The target is AcnR, an HTH-type transcriptional repressor from Budvicia aquatica. The site lies toward the end of its sequence, on two helical stretches and the loops leading into them.

Target sequence: MSQGKGTQGRRRELIVLSALHCFTRHGFHQTSMRHIATEAKVSLGNLYNYFTGKGEIIKEIAGLESQEQSVLISTLEQQQPLAAIQKFAAIYLEQLSQPDRIKLTVEIIAECTRDPEIALIFADNQRTITSALTTTITRGIQSGDIRQDIQSEILAELIIDGIEGFAMRKSLFSDTSTTGHGLIQLLLTLLKNTEK

Starting binder sequence: MSKKEKKERKEKIEELREAITIFLLALFLFLNNGGNDDDEEIAKLYKEAKKKAKELYDKYKDDIDSEDIASLLNAIKALMEVYKD

Predicted structure:
């Protein structure tokens, strides 16, 4: 009986999750392979049996982002386009608003400038989310729930820009009452068909 | 359409997209802060962003040469209608 995801598969996943925790808390540049080994509770030698360096680990983390995208994409496939978009926006904003997530994102972007393979993975993830959102908006236009006087691709880009822009600028706000809920309501207002 | 006309349309689209994004975020910040002038910097940002978007709308509304431009102008109009002064 073979355990295809047996002890080695679990060990690899633990290392990647431990690295993600280190990168989230301390930044990619500040994290050493020794820090990751300590967090994962494995020897440094054992860690090197799985990964030659942080670069290979960040490629694995880029792949894990695809799982978060699956949740976003499945949300957008719901029957009711406006409700689906509302849930999508809430989930995406929450993902981006996690402590130090913007810091980690900046670190990953910097590595993308050095490694085209990493850049392609993250670019593909962005295109996939934007395309899924465009498809859902198109369904809403066809059903009459979403305004037809703005192209679905442009509405999708405005929604993405609004969510990402808010998340990137959140650290500039001194007002602790600032939340993403108001932004989501503004985006829904932009989408709604105002012609009766 | 000439190469020069295509470049001019691209620049127009980018100008409109940038103004819309700034206006969207400035409007959100303004409304999140109570929709008033108490925070002078937020109020100034909102008023400048709205003024710029309206200037571009007025500049291009009578010379619409693509569906992209029409969509962007309609987005400006929609944002102006979310909150009336």
């Amino acid at each position: 009986m073979s355990q295809g995801k047996g002890t080695q598969g679990r060990r690899r996943e633990l290392i990647v999750l431990s690295a993600l925790h280190c990168f989230t808390r301390h930044g990619f540049h500040q994290t050493s392979m020794r820090h990751i080994a300590t967090e994962a509770k494995v020897s440094l030698g054992n860690l090197y049996n799985y990964f030659t360096g942080k670069g290979e680990i960040i490629k694995e983390i880029a792949g894990l982002e695809s799982q978060e995208q699956s949740v976003l994409i499945s949300t957008l496939e719901q029957q009711q386009p406006l409700a689906a978009i509302q849930k999508f926006a809430a989930i995406y904003l929450e993902q981006l608003s996690q402590p130090d997530r913007i810091k980690l994102t900046v670190e990953i972007i910097a590595e993308c400038t050095r490694d085209p393979e990493i850049a392609l993975i993250f670019a593909d993830n962005q295109r996939t989310i934007t395309s899924a959102l465009t498809t859902t908006i198109t369904r809403g236009i066809q059903s009459g729930d979403i305004r037809q006087d703005i192209q679905s691709e442009i509405l999708a880009e405005l929604i993405i820009d609004g969510i990402e822009g808010f998340a990137m600028r959140k650290s500039l706000f001194s007002d602790t009452s600032t939340t993403g809920h108001g932004l989501i309501q503004l985006l829904l207002t932009l989408l709604k068909n105002t012609e009766k | 359409m000439s190469k020069k006309e295509k470049k001019e349309r691209k620049e127009k689209i980018e100008e409109l997209r940038e103004a819309i994004t700034i206006f969207l975020l400035a409007l959100f910040l303004f409304l999140n802060n109570g929709g008033n002038d108490d925070d002078e910097e937020i109020a100034k940002l909102y008023k400048e962003a709205k003024k710029k978007a309206k200037e571009l709308y007025d500049k291009y509304k009578d010379d619409i040469d693509s569906e992209d431009i029409a969509s962007l102008l309609n987005a400006i109009k929609a944002l102006m209608e979310v909150y009336k002064d």

This helical minibinder of 85 residues meets the site with its first and third helices. All structures and outcomes here are a model's predictions, plausible but untested by experiment. Each trial mutates the running best and is compared with it.

Trial 1. What does S71F, in the binder's third helix, do?

Prediction: The mutant is a poorer predicted binder and is dropped. Ser71 rests against target Ile150 and hydrogen bonds to the backbone of target Gln151. With phenylalanine, the model finds no reliable placement for the binder. The ring cannot replace the hydroxyl's bond and probably crowds the loop.

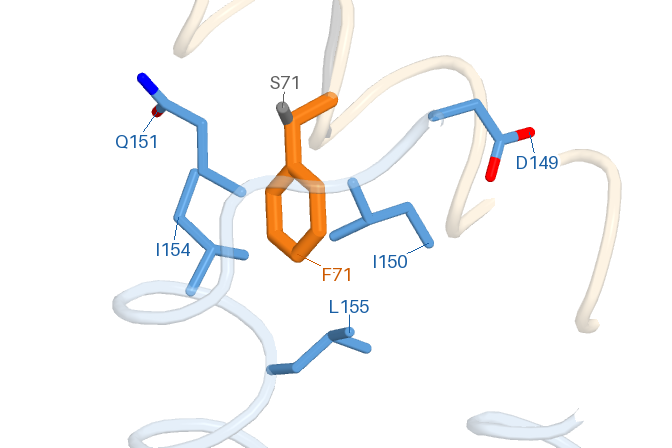
S71F overlaid on the earlier pose near target Ile150 and Gln151, with the old side chain gray, the new one orange and target residues blue. These views use one predicted model apiece and draw its polar contacts as dashes; the description keeps to bonds found in a majority of the models.

Trial 2. How does F28A, in the first helix, affect binding?

Prediction: The predicted effect is positive, and this becomes the running best. Phe28 contacts target Phe166, Gly182 and Leu183, and alanine gives up only Gly182. Binder Leu25 now reaches target Gly162, and binder Val82 reaches target Thr189. Removing the ring may let the binder settle closer.

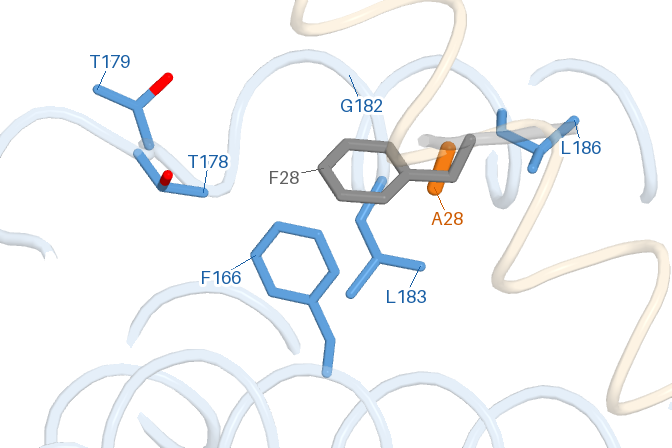
F28A with target Phe166, Gly182 and Leu183.

Trial 3. What follows from A28M in the first helix together with A75G in the third?

Prediction: The pair is predicted to bind far worse, leaves the pose uncertain, and is discarded. Ala28 sits against target Phe166 and Leu183, while Ala75 only grazes target Ile150, Leu158 and Leu190. Methionine may overfill its space and glycine may loosen the helix, but their effects cannot be separated.

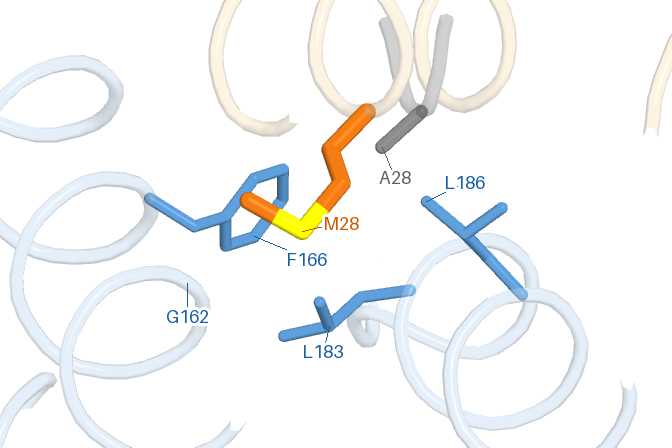
A28M with target Phe166 and Leu183.

Trial 4. What about D65G, in the loop before the binder's third helix?

Prediction: The predicted effect is strongly negative, so Asp65 stays. It has no lasting contact with the target, yet the mutant cannot be placed with confidence. Contacts do not explain this; perhaps the loop becomes too flexible to position the helix.

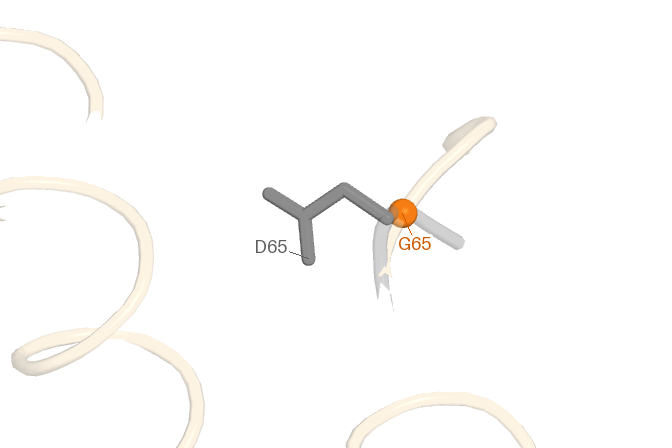
D65G, with no target residue near enough to draw.

Trial 5. How does the binder fare with R17N in the first helix and D68L in the third?

Prediction: It is much less likely to bind, by the model, and neither mutation is kept. Arg17 forms salt bridges with target Glu157 and Asp161, and Asp68 hydrogen bonds to target Gln151. The mutant has no dependable pose. Asparagine lacks arginine's charge and reach, and leucine's side chain cannot hydrogen bond, so either could be responsible.

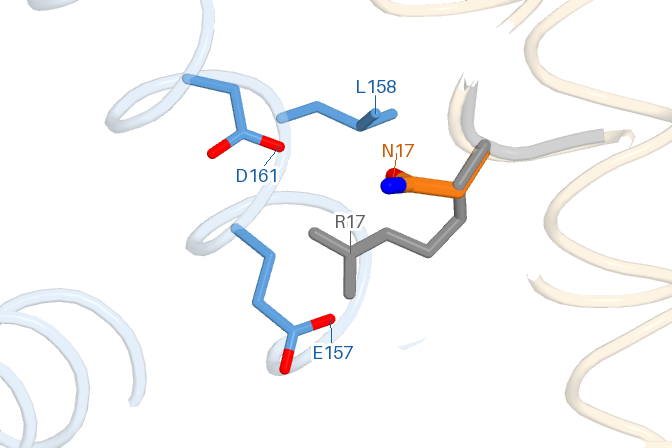
R17N overlaid on the earlier pose, with target Glu157 and Asp161.

Trial 6. What is the effect of N32D, in the first helix?

Prediction: The mutant is a far better predicted binder and becomes the running best. Asn32 hydrogen bonds to target Thr179, whereas aspartate bonds to the backbone of target Gly180 and Gly182. Binder Asp68 also comes to rest on target Ile154. A target helix begins around these glycines, and its free backbone NH groups probably suit a negative charge.

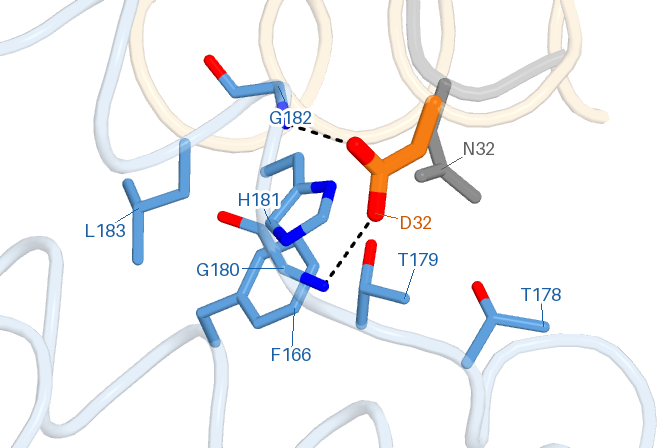
N32D with target Thr179, Gly180, His181 and Gly182.

Trial 7. What happens with S71M?

Prediction: It is predicted to impair binding severely and is rejected. Ser71 now lies against target Ile150 and Ile154, still bonded to the target's Gln151 backbone. Methionine yields no trustworthy pose. Though flexible, it is probably too long, and it has no hydroxyl.

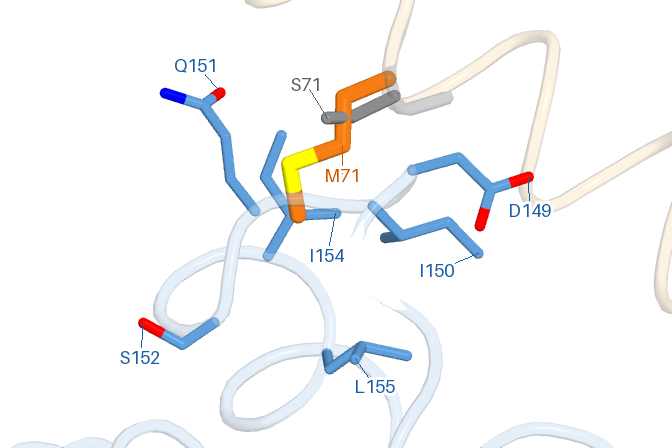
S71M overlaid on the earlier pose, with target Ile150, Gln151 and Ile154.

Trial 8. How does L72N, in the third helix, change things?

Prediction: The mutant is predicted to bind worse, so leucine stays. Leu72 packs against target Ile154, which asparagine merely brushes, and binder Asp68 loses its own contact with that residue. A polar amide seems a poor cover for this hydrophobic side chain.

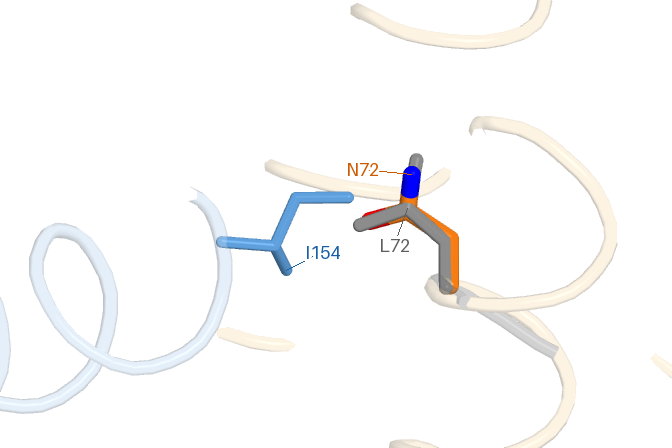
L72N with target Ile154.

Trial 9. What does A28W do?

Prediction: The predicted effect is strongly negative, and Ala28 is retained. Tryptophan keeps the contacts with target Phe166 and Leu183 and adds Thr178 and Gly182. However, binder Asp32 loses its bonds to the target's Gly180 and Gly182 backbone, and binder Leu25 leaves target Phe166. The large ring appears to wedge its neighbors away, so touching more residues need not help.

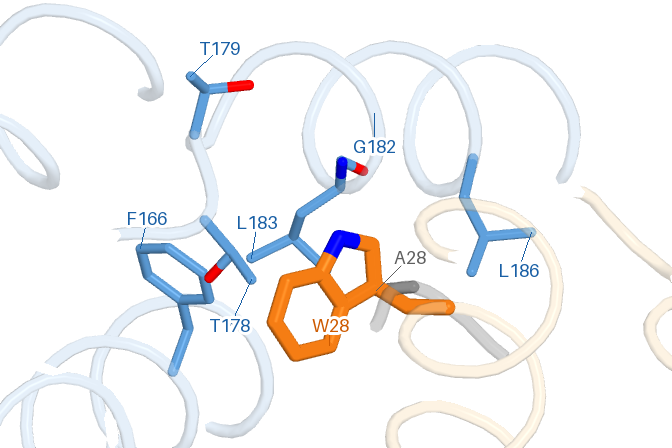
A28W with target Phe166, Thr178, Gly182 and Leu183.

Trial 10. How does S71F fare in a binder carrying F28A and N32D?

Prediction: This mutant is a far poorer predicted binder and is set aside. Serine's fit against target Ile150 and Ile154 and its bond to the Gln151 backbone give way to an uncertain pose. The mutations in the first helix apparently make no room for a ring here.

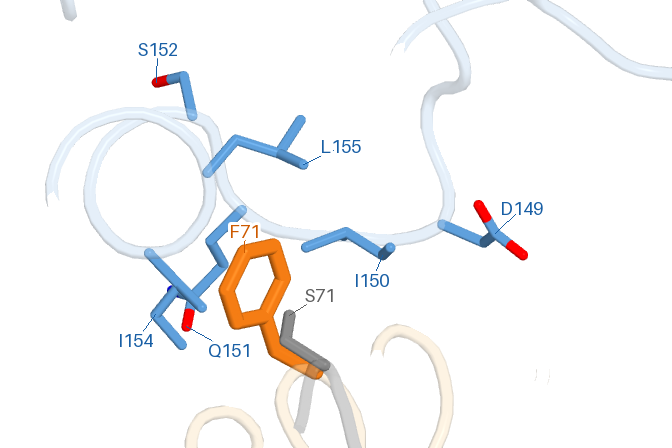
S71F overlaid on the earlier pose, with target Ile150, Gln151 and Ile154.

Trial 11. What comes of L72D?

Prediction: By the model, the mutant is much less likely to bind, and it is dropped. Leucine covers target Ile154, while with aspartate no convincing complex emerges. The penalty exceeds asparagine's, plausibly because a charge is harder than an amide to bury against a hydrocarbon.

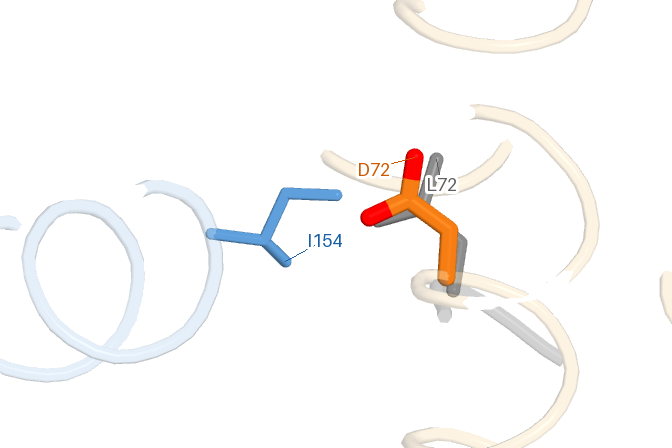
L72D overlaid on the earlier pose, with target Ile154.

Trial 12. What do T21N in the first helix and A78P in the third do together?

Prediction: They are predicted to impair binding greatly and are not kept. Thr21 lightly touches target Leu158 and Asp161, as Ala78 does target Arg147 and Leu190. Such faint contacts hardly explain why the pose becomes unreliable. Proline may disrupt the helix, though this trial does not isolate it.

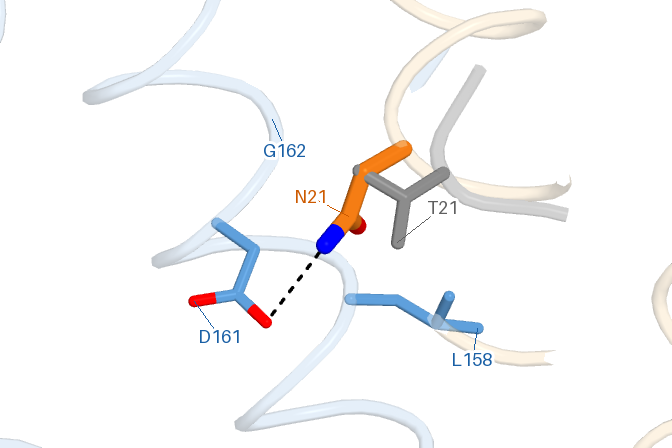
T21N with target Leu158, Asp161 and Gly162.

Trial 13. What is the result of S71W?

Prediction: The mutant is predicted to bind much worse, so serine remains. Where Ser71 nestles among target Ile150, Gln151 and Ile154, tryptophan leaves the model unsure of the pose. Like phenylalanine and methionine, it adds bulk and removes the hydroxyl, and either change could matter.

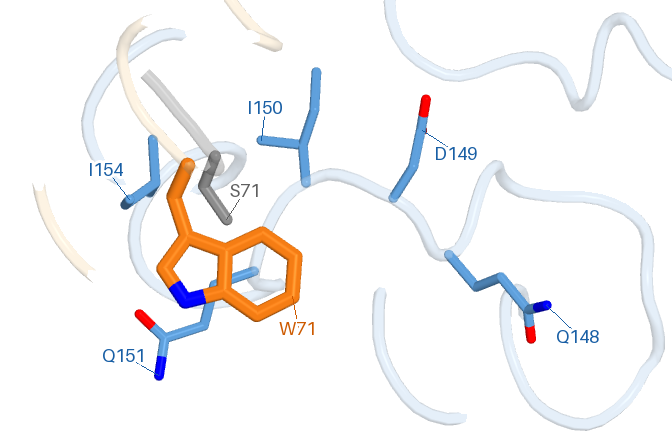
S71W with target Ile150, Gln151 and Ile154.

Trial 14. How do L24M and L25V, neighbors in the first helix, affect binding?

Prediction: The pair is predicted to improve binding and joins the running best. Met24 keeps target Leu186 and trades Leu187 for Leu158. Val25 keeps target Gly165 and Phe166 and trades Gly162 for Arg169. Binder Thr21 also gains contact with target Asp161, binder Leu31 meets target Gly182, and binder Glu67 hydrogen bonds to target Gln151. Flexible methionine beside compact valine may fit this hydrophobic surface more closely, but neither can be credited alone.

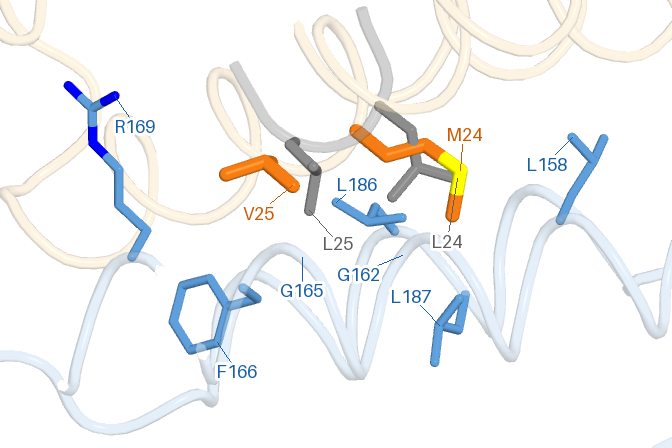
L24M and L25V with target Leu158, Gly165, Phe166, Arg169 and Leu186.

Trial 15. What does L29F, in the first helix, do?

Prediction: Predicted binding is essentially unchanged, and the running best stands. Leu29 contacts target Phe166, and phenylalanine adds Arg169, Lys170 and Thr178. There seems to be room for a ring, but these polar neighbors may offer it little.

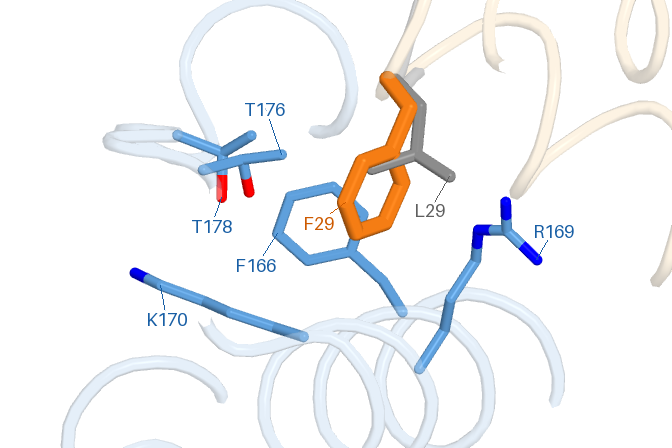
L29F with target Phe166, Arg169, Lys170 and Thr178.

Trial 16. What about A75V, in the third helix?

Prediction: The predicted effect is roughly neutral, and alanine is kept. Ala75 skims target Ile150, Leu158 and Leu190, while valine packs against the first two. Meanwhile, binder Leu72 loses target Leu158, and binder Asp32 loses a hydrogen bond to target Thr179. Gains and losses may cancel.

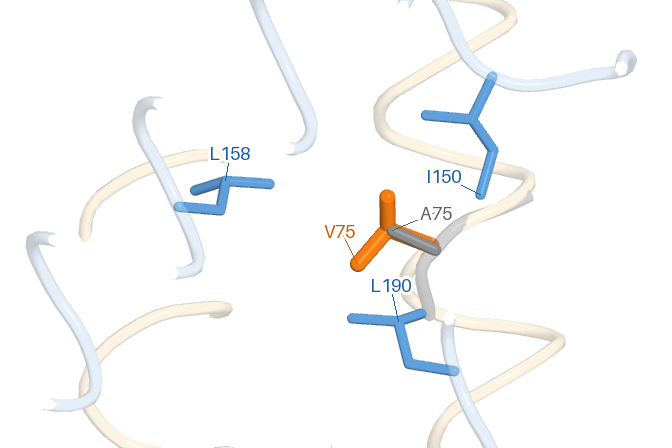
A75V with target Ile150, Leu158 and Leu190.

The best design overall comes from trial 14 and carries L24M, L25V, F28A and N32D. It is a far better predicted binder than the start, and the model is confident of its interface.

Final binder sequence: MSKKEKKERKEKIEELREAITIFMVALALFLDNGGNDDDEEIAKLYKEAKKKAKELYDKYKDDIDSEDIASLLNAIKALMEVYKD

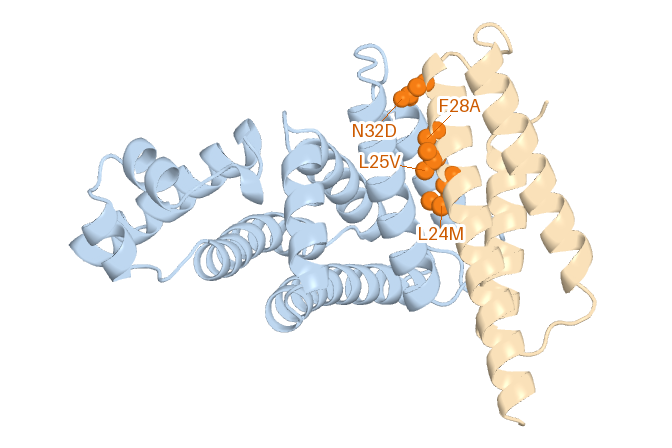
The whole final complex, with the target pale blue, the binder pale orange and side chains that differ from the start as orange spheres.

For this target, the predictions favor a close hydrophobic fit flanked by polar anchors. In the binder's first helix, Met24 and Val25 together cover target Leu158, Phe166 and Leu186, and position 28 does best with a small alanine against target Phe166 and Leu183. The largest predicted gain comes from aspartate at position 32, facing the target backbone from Thr179 to Gly182. Binder Arg17 pairs with target Glu157 and Asp161, though it is never tested alone.

In the third helix, the predictions favor a small, hydrogen-bonding serine at 71, beside the target's Gln151 backbone, and a hydrophobic leucine at 72, on target Ile154. Binder Glu67, Asp68 and Asn74 add hydrogen bonds to that same target loop. Phenylalanine at 29 and valine at 75 are tolerated without predicted benefit.

The predictions argue against bulk at 28 or 71, polar or charged side chains at 72, and glycine at loop position 65. Glycine or proline within the third helix is also suspect, although each appears only alongside another mutation.